The binder covered a mostly helical surface of a nuclease-like protein from Neisseriaceae, where several arginines lay among tyrosines, a serine and a tryptophan. All structures and binding effects here were model predictions, and experiments might show something different.

Target sequence: MTLSAALLSGFILLSSACAKSVEVENPEQADNARIYHATVKNVHDGDTIRVTDGHGREIRIRMAYIDAPELNQAHGQSSRDALRTVLQRQNVQIEVFDTDQYGRQVARVLLDGRDVNLQQIRQGNAWHYRSIARRNQNPADYAQYERSEAAAKQERAGLWRDRNPMAPWTYRQQQRRNEQ

Starting binder, 74 residues: QNKKKIKKLYKELDERVDEFRKKKKKAKKEGDVSDKTKEELGELLDEIEDLIEELYELMGGDYEPLDYYLNQIR

Structure prediction before any mutation:
Amino acid sequence: MTLSAALLSGFILLSSACAKSVEVENPEQADNARIYHATVKNVHDGDTIRVTDGHGREIRIRMAYIDAPELNQAHGQSSRDALRTVLQRQNVQIEVFDTDQYGRQVARVLLDGRDVNLQQIRQGNAWHYRSIARRNQNPADYAQYERSEAAAKQERAGLWRDRNPMAPWTYRQQQRRNEQ
Amino acid sequence: QNKKKIKKLYKELDERVDEFRKKKKKAKKEGDVSDKTKEELGELLDEIEDLIEELYELMGGDYEPLDYYLNQIR
């Protein structure tokens, strides 16, 4: 029983012959290339958080495929507060889909295996952002996000209590046009 | 009705995508770019994505023509 554990000590300085096999047994590099553990440091709004990874790096996360109301838009603060209640100071897994040139990761946030991006949609705290998602999102996830948004609308959850709530992309375009 | 609005949005989308591509090409040709140029490219991308989302909503979700524009900004 314990002798199998002693053979794994071969990655301690048996580097000549075992170095290549030790590299294969590094689970952070082989198994978790796009998923990592982090602690949520703060929740900026209903689809943006900041986390600290296992190396102490602070990383901004844009929650993929959803779009929450802006903070100064109707429902923006309630969307953020709902996300904060769920995520503040929690340990999460970050599944990274993309990283922009400013180091912000576009990602799914998992809490105890649950998709929190999806939860924001299901509770009426964000829209499914479809044009990008149609092309890039896993098709089964796309269908699940669509069903969850439909359920949120039918139940009049959160922002869907308004009969015709303004989408964040429409709100942003109005702000752009007004500033010109 | 929606056809006029869709046409106007496509014209706006064409203009923003053209602006993005010209600015990106110039920045690449000149090497390292300023933080200002990076910010302007990012803001153009955000605007393009929002225009695409508006069009997607108006067109009932059936959307092969917009894949052309998504390819132009990658």

The binder met this surface mainly through its second and third helices. Each mutant was made from the best design so far, called the template, and compared with it.

E47P replaced a glutamate in the binder's second helix that rested against target Arg176. It was predicted to be detrimental to binding. Proline still touched Arg176, but the binder shifted, and among other changes its Asp50 lost a backbone hydrogen bond to target Tyr129. Proline removed a negative charge and fits poorly within helices, and either may have mattered.

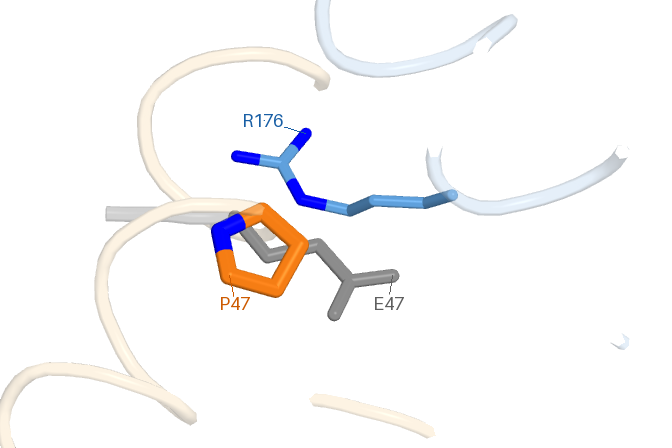
E47P beside target Arg176, with the old side chain gray, the new one orange and target residues blue. Dashes in these pictures mark polar contacts in a single prediction; the description keeps to bonds found in a majority of the models.

L70Q changed a leucine in the third helix that leaned on target Arg135. The mutant came out behind the template in predicted binding. Glutamine kept that contact and added a hydrogen bond to the backbone of target Ser131. The new bond apparently did not repay the loss of a nonpolar side chain.

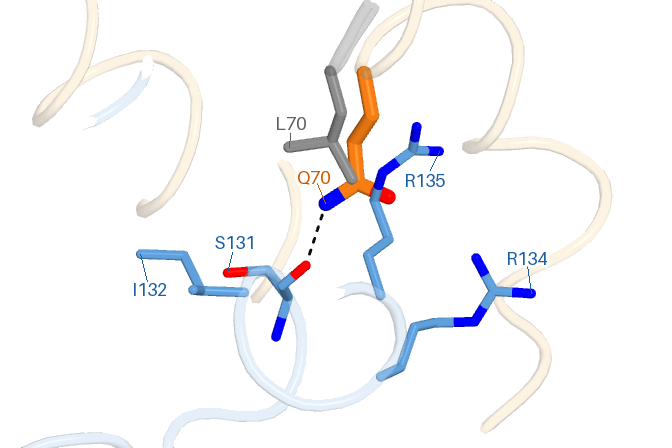
L70Q with target Ser131, Ile132, Arg134 and Arg135.

E47S put a small polar residue in place of the glutamate lying against target Arg176. What followed in the model was impaired binding. Serine still met Arg176, and its backbone hydrogen-bonded to target Gln173. As with proline, the negative charge beside the arginine was gone, a plausible common cause.

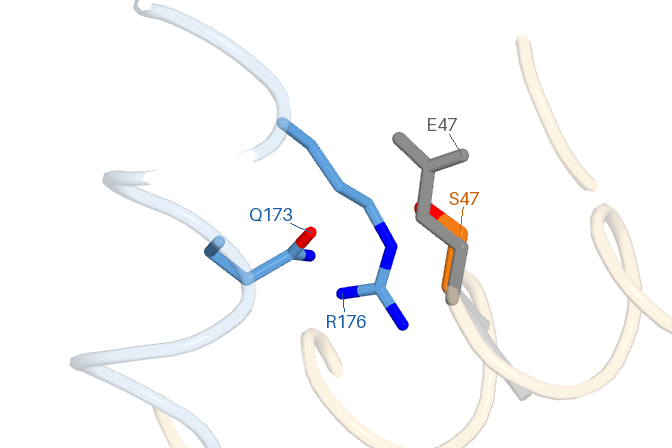
E47S with target Gln173 and Arg176.

D46N swapped acid for amide at a second-helix position that only grazed target Arg176. The computed outcome was a large loss of binding. The model could no longer place the binder reliably. Charge may have mattered near this basic surface, but so faint a contact did not explain the size of the effect.

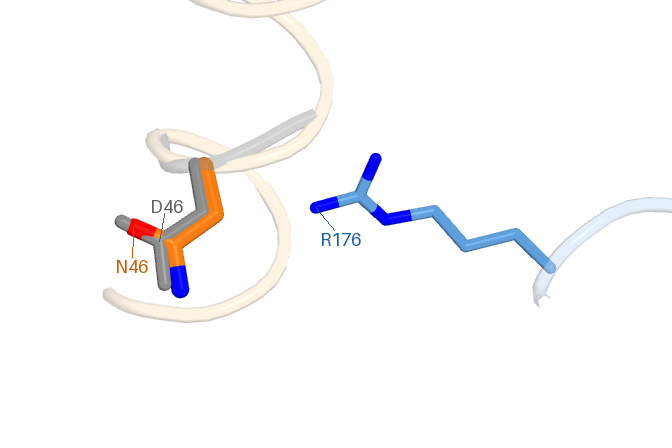
D46N near target Arg176.

E53D shortened a second-helix glutamate that lay against target Tyr129 and Trp169 and hydrogen-bonded to the Ser131 side chain and the backbone of Arg130 and Ser131. Predicted affinity weakened sharply. No dependable binding arrangement emerged. Aspartate kept the charge but was one carbon shorter, and probably could not reach those partners.

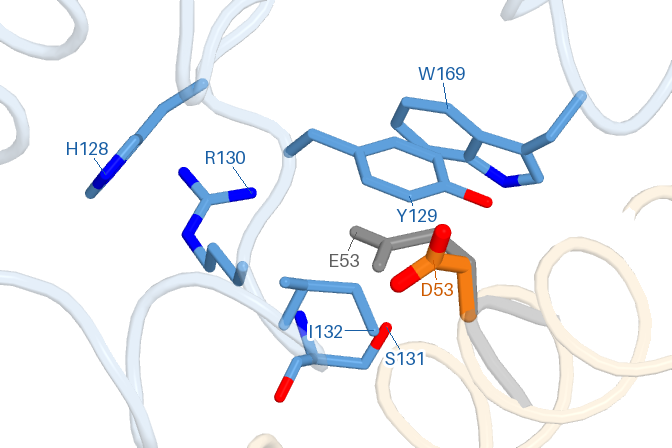
E53D with target His128 through Ile132 and Trp169.

E54A trimmed the next glutamate, which touched target Gln173 and formed a salt bridge with Arg177. It was predicted to be neutral for binding. Alanine only brushed target Trp169 and Gln173, while binder Asp62 gained a salt bridge to target Arg134. The original bridge was either dispensable or offset by the new one. The template kept Glu54.

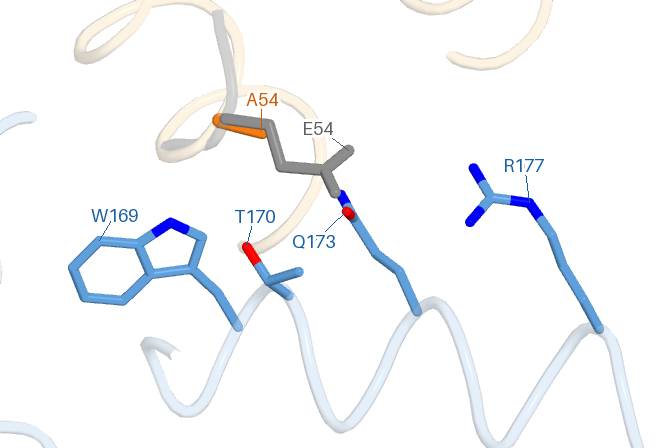
E54A with target Trp169, Thr170, Gln173 and Arg177.

E53L placed leucine where the binder's glutamate had bonded to target Arg130 and Ser131, next to Tyr129 and Trp169. This mutant fell far behind the template in the prediction. Its position on the target became uncertain. Leucine might suit the aromatic rings, but its side chain cannot hydrogen-bond, suggesting that the site needed a polar tip as well as reach.

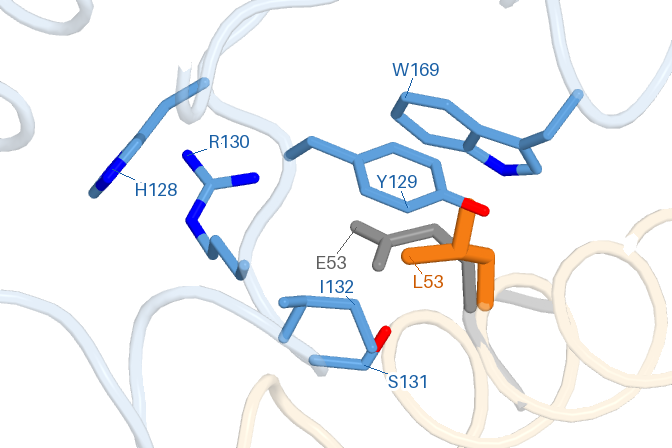
E53L with target His128 through Ile132 and Trp169.

D50M replaced a second-helix aspartate that formed salt bridges with target Arg172 and Arg176, hydrogen-bonded to Tyr129, and touched Trp169 and Gln173. Modelled binding was severely impaired. The model found no convincing way to seat the mutant. Methionine, longer and uncharged, presumably left the arginines without their acidic partner.

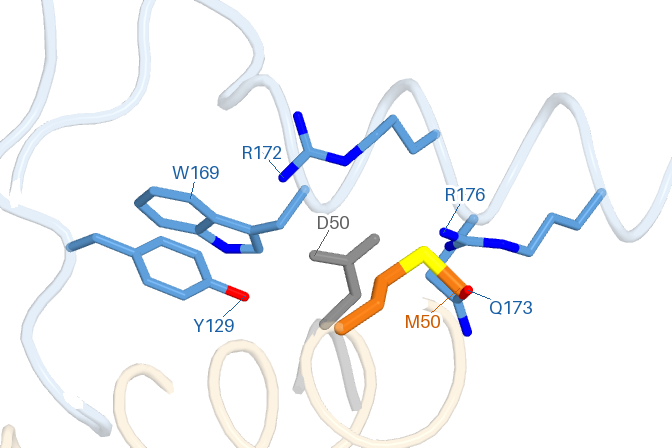
D50M with target Tyr129, Trp169, Arg172, Gln173 and Arg176.

E47D shortened the glutamate against target Arg176 while preserving its charge. The outcome was no real change in predicted binding. Aspartate held the contact and formed a salt bridge with Arg176. Taken with proline and serine, this suggested that charge mattered more than length here. Glu47 stayed in the template.

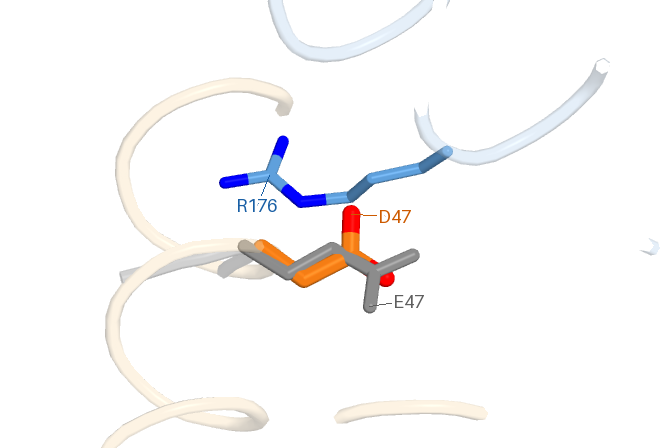
E47D beside target Arg176.

E49Q neutralized a second-helix glutamate that lay against target Tyr129 and Ile132 and hydrogen-bonded to Tyr129 through its own backbone. It improved predicted affinity. The binder shifted, and glutamine kept the backbone bond and the Ile132 contact but no longer rested on Tyr129. The glutamate had had no salt bridge, so an amide may have been cheaper to bury beside a nonpolar residue. This mutant became the template.

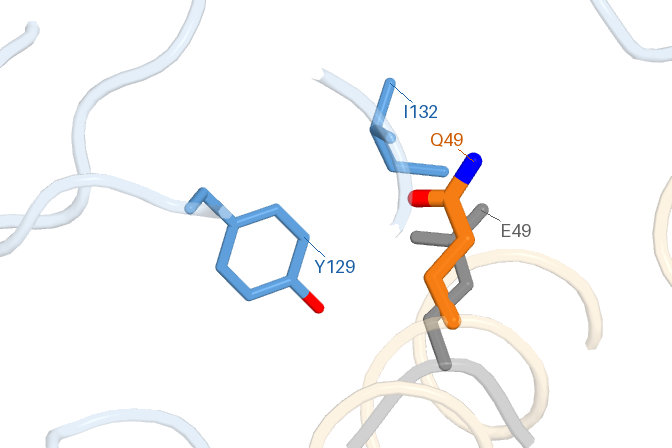
E49Q with target Tyr129 and Ile132.

I73V shrank a third-helix isoleucine that had no consistent contact with the target. Relative to the template, it was computed to be neutral. Valine made no lasting contact either, although the binder moved and its Asp67 gained a salt bridge to target Arg135. A conservative substitution outside the interface probably had little to act on, and it was not kept.

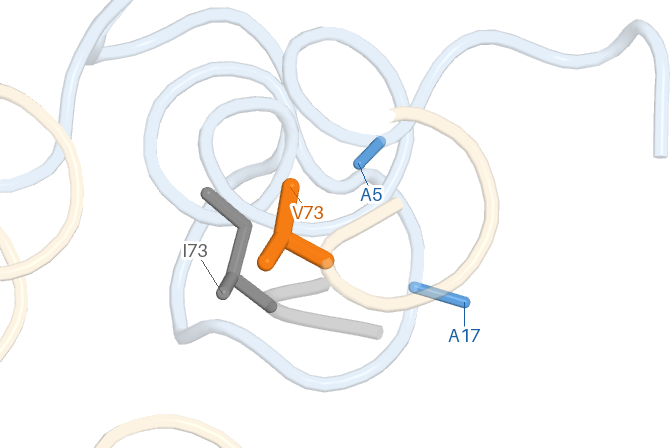
I73V with target Ala5 and Ala17.

L70F put an aromatic ring in place of the leucine leaning on target Arg135. The mutant came out ahead of the template in predicted binding. Phenylalanine lay against target Ser131 and Ile132 as well as Arg135. As the binder resettled, its Glu57 gained a salt bridge to target Arg130 and its Tyr63 a hydrogen bond to Arg135, while its Glu54 and Asp67 lost their bridges to target Arg177 and Arg134. The broad nonpolar ring likely covered this patch better than leucine had. The template now carried E49Q/L70F.

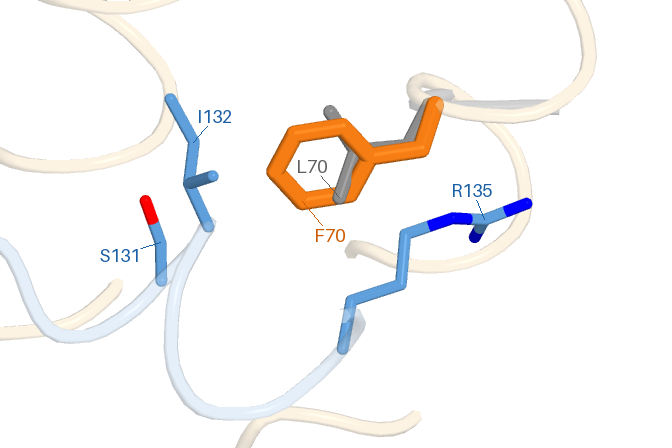
L70F with target Ser131, Ile132 and Arg135.

E43N changed a second-helix glutamate whose backbone hydrogen-bonded to target Tyr102. What followed was a predicted impairment of binding. Asparagine preserved the bond, and binder Arg74 came close to the like-charged target Arg135. That distant repulsion, or asparagine's low preference for helices, could have contributed, but the local contacts offered no explanation.

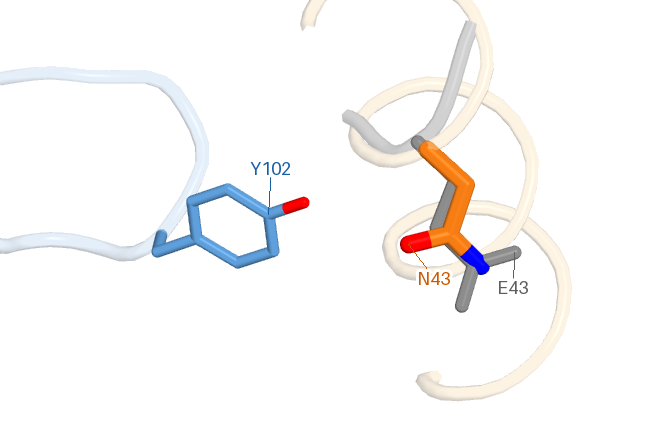
E43N beside target Tyr102.

F70S cut back the ring that covered target Ser131, Ile132 and Arg135. The modelled outcome was a large loss of binding. Serine scarcely reached Arg135, the binder moved, and its Tyr56 and Tyr63 lost their hydrogen bonds to target Tyr142 and Arg135, respectively. The ring's bulk seemed to have steadied its neighbours too.

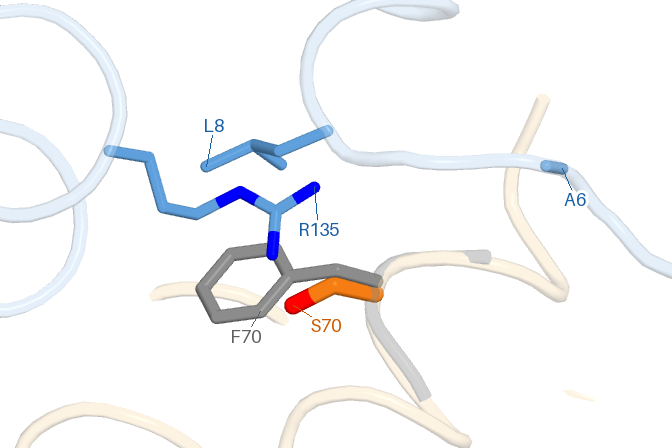
F70S with target Ala6, Leu8 and Arg135.

F70Y added a hydroxyl to the same ring over target Ser131, Ile132 and Arg135. It weakened predicted affinity greatly. The binder shifted, and tyrosine hydrogen-bonded to Ser131 and the Ile132 backbone, still touching Ser131 and Arg135 but losing the nonpolar contact with Ile132. As with glutamine, extra hydrogen bonds brought no benefit, which pointed to a site preferring a large, wholly nonpolar side chain.

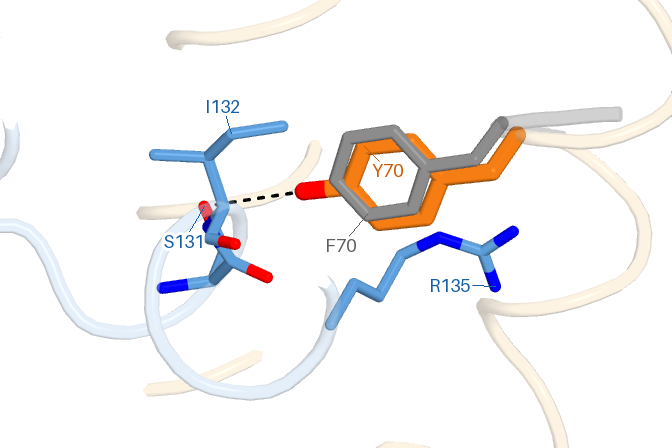
F70Y with target Ser131, Ile132 and Arg135.

Y56H replaced a second-helix tyrosine that rested on target Arg130 and Ser131 and hydrogen-bonded to Tyr142. It was predicted to be strongly detrimental. Histidine retained only the Arg130 contact. The binder moved, regaining the bridge from its Glu54 to target Arg177 but losing its Glu57 bridge to Arg130 and hydrogen bonds to target Gln101 and Tyr129. The smaller ring was probably too short to reach Tyr142 and hold the helix in place.

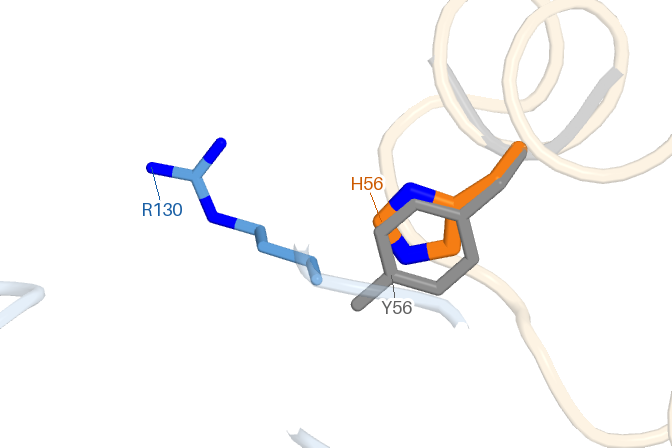
Y56H beside target Arg130.

E43L put leucine at the glutamate whose backbone bonded to target Tyr102. In the model it came out level with the template. The binder shifted, and leucine lost the bond and only skimmed Tyr102. Neither that bond nor the charge therefore seemed essential. Leucine, like glutamate, favors helices, which might explain why it fared better than asparagine. Glu43 was retained.

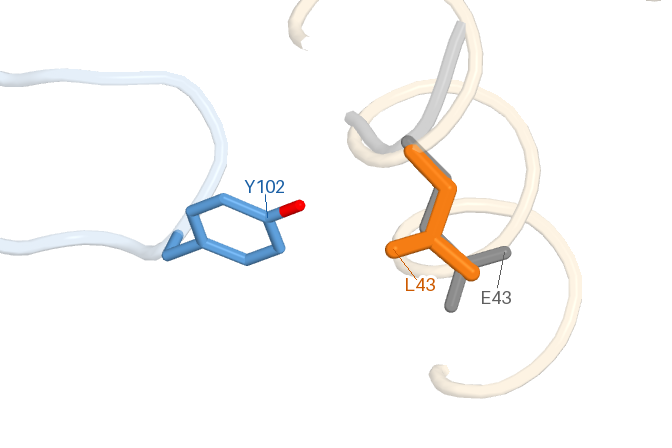
E43L beside target Tyr102.

E53Q exchanged acid for amide at the glutamate lying against target Tyr129 and Trp169 and bonded to Arg130 and Ser131. Computed binding was enhanced. Glutamine kept those interactions and fitted more closely against Ser131. Binder Glu47 gained a hydrogen bond to target Gln173 and binder Glu54 one to target Trp169, while binder Asp50 lost touch with Gln173. Unlike aspartate or leucine, glutamine offered both the original reach and a polar tip, and it probably did so without the cost of burying a charge. The substitution was kept.

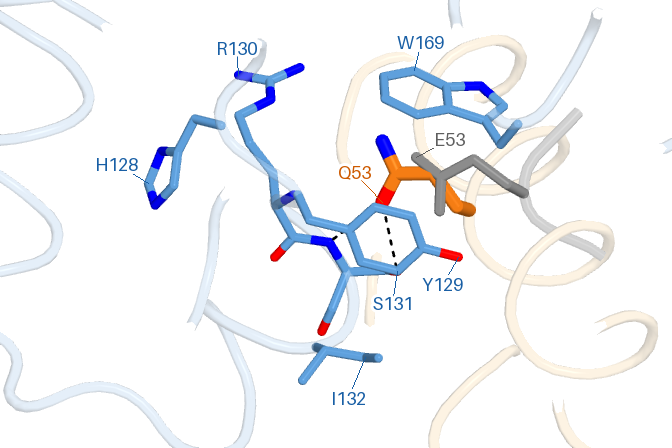
E53Q with target His128 through Ile132 and Trp169.

The best design overall carried E49Q/E53Q/L70F. It was predicted to bind far better than the starting binder, with a confidently modelled interface.

Final sequence: QNKKKIKKLYKELDERVDEFRKKKKKAKKEGDVSDKTKEELGELLDEIQDLIQELYELMGGDYEPLDYYFNQIR

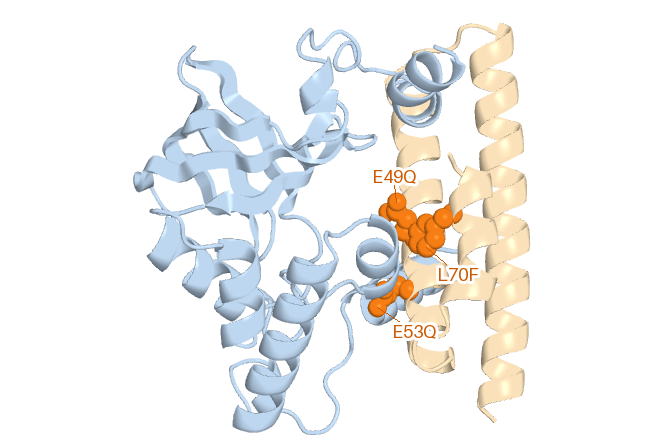
The whole final complex, with the target pale blue, the binder pale orange and the E49Q/E53Q/L70F side chains as orange spheres.

The predictions favored an interface carried by binder positions 50, 53, 56 and 70. Position 50 called for aspartate facing target Arg172 and Arg176, and position 53 for a long polar side chain, best of all glutamine, reaching target Arg130 and Ser131. Tyrosine suited position 56, where it reached target Tyr142, and phenylalanine suited position 70, over target Ser131, Ile132 and Arg135. Around these, the model preferred aspartate at binder position 46, which in the final design bonded to target Gln101 and Tyr102, either acid at 47, and neutral glutamine at 49. Binder positions 43, 54 and 73 tolerated leucine, alanine and valine, respectively.

The binder substitutions to avoid, by these predictions, were removal of the acid at 46, 47 or 50, a shorter or nonpolar residue at 53, histidine at 56, asparagine at 43, and a small or polar residue at 70, even tyrosine. The favored pattern was negative charge beside target Arg172 and Arg176, and well-fitting neutral side chains along the target stretch from Tyr129 to Ile132.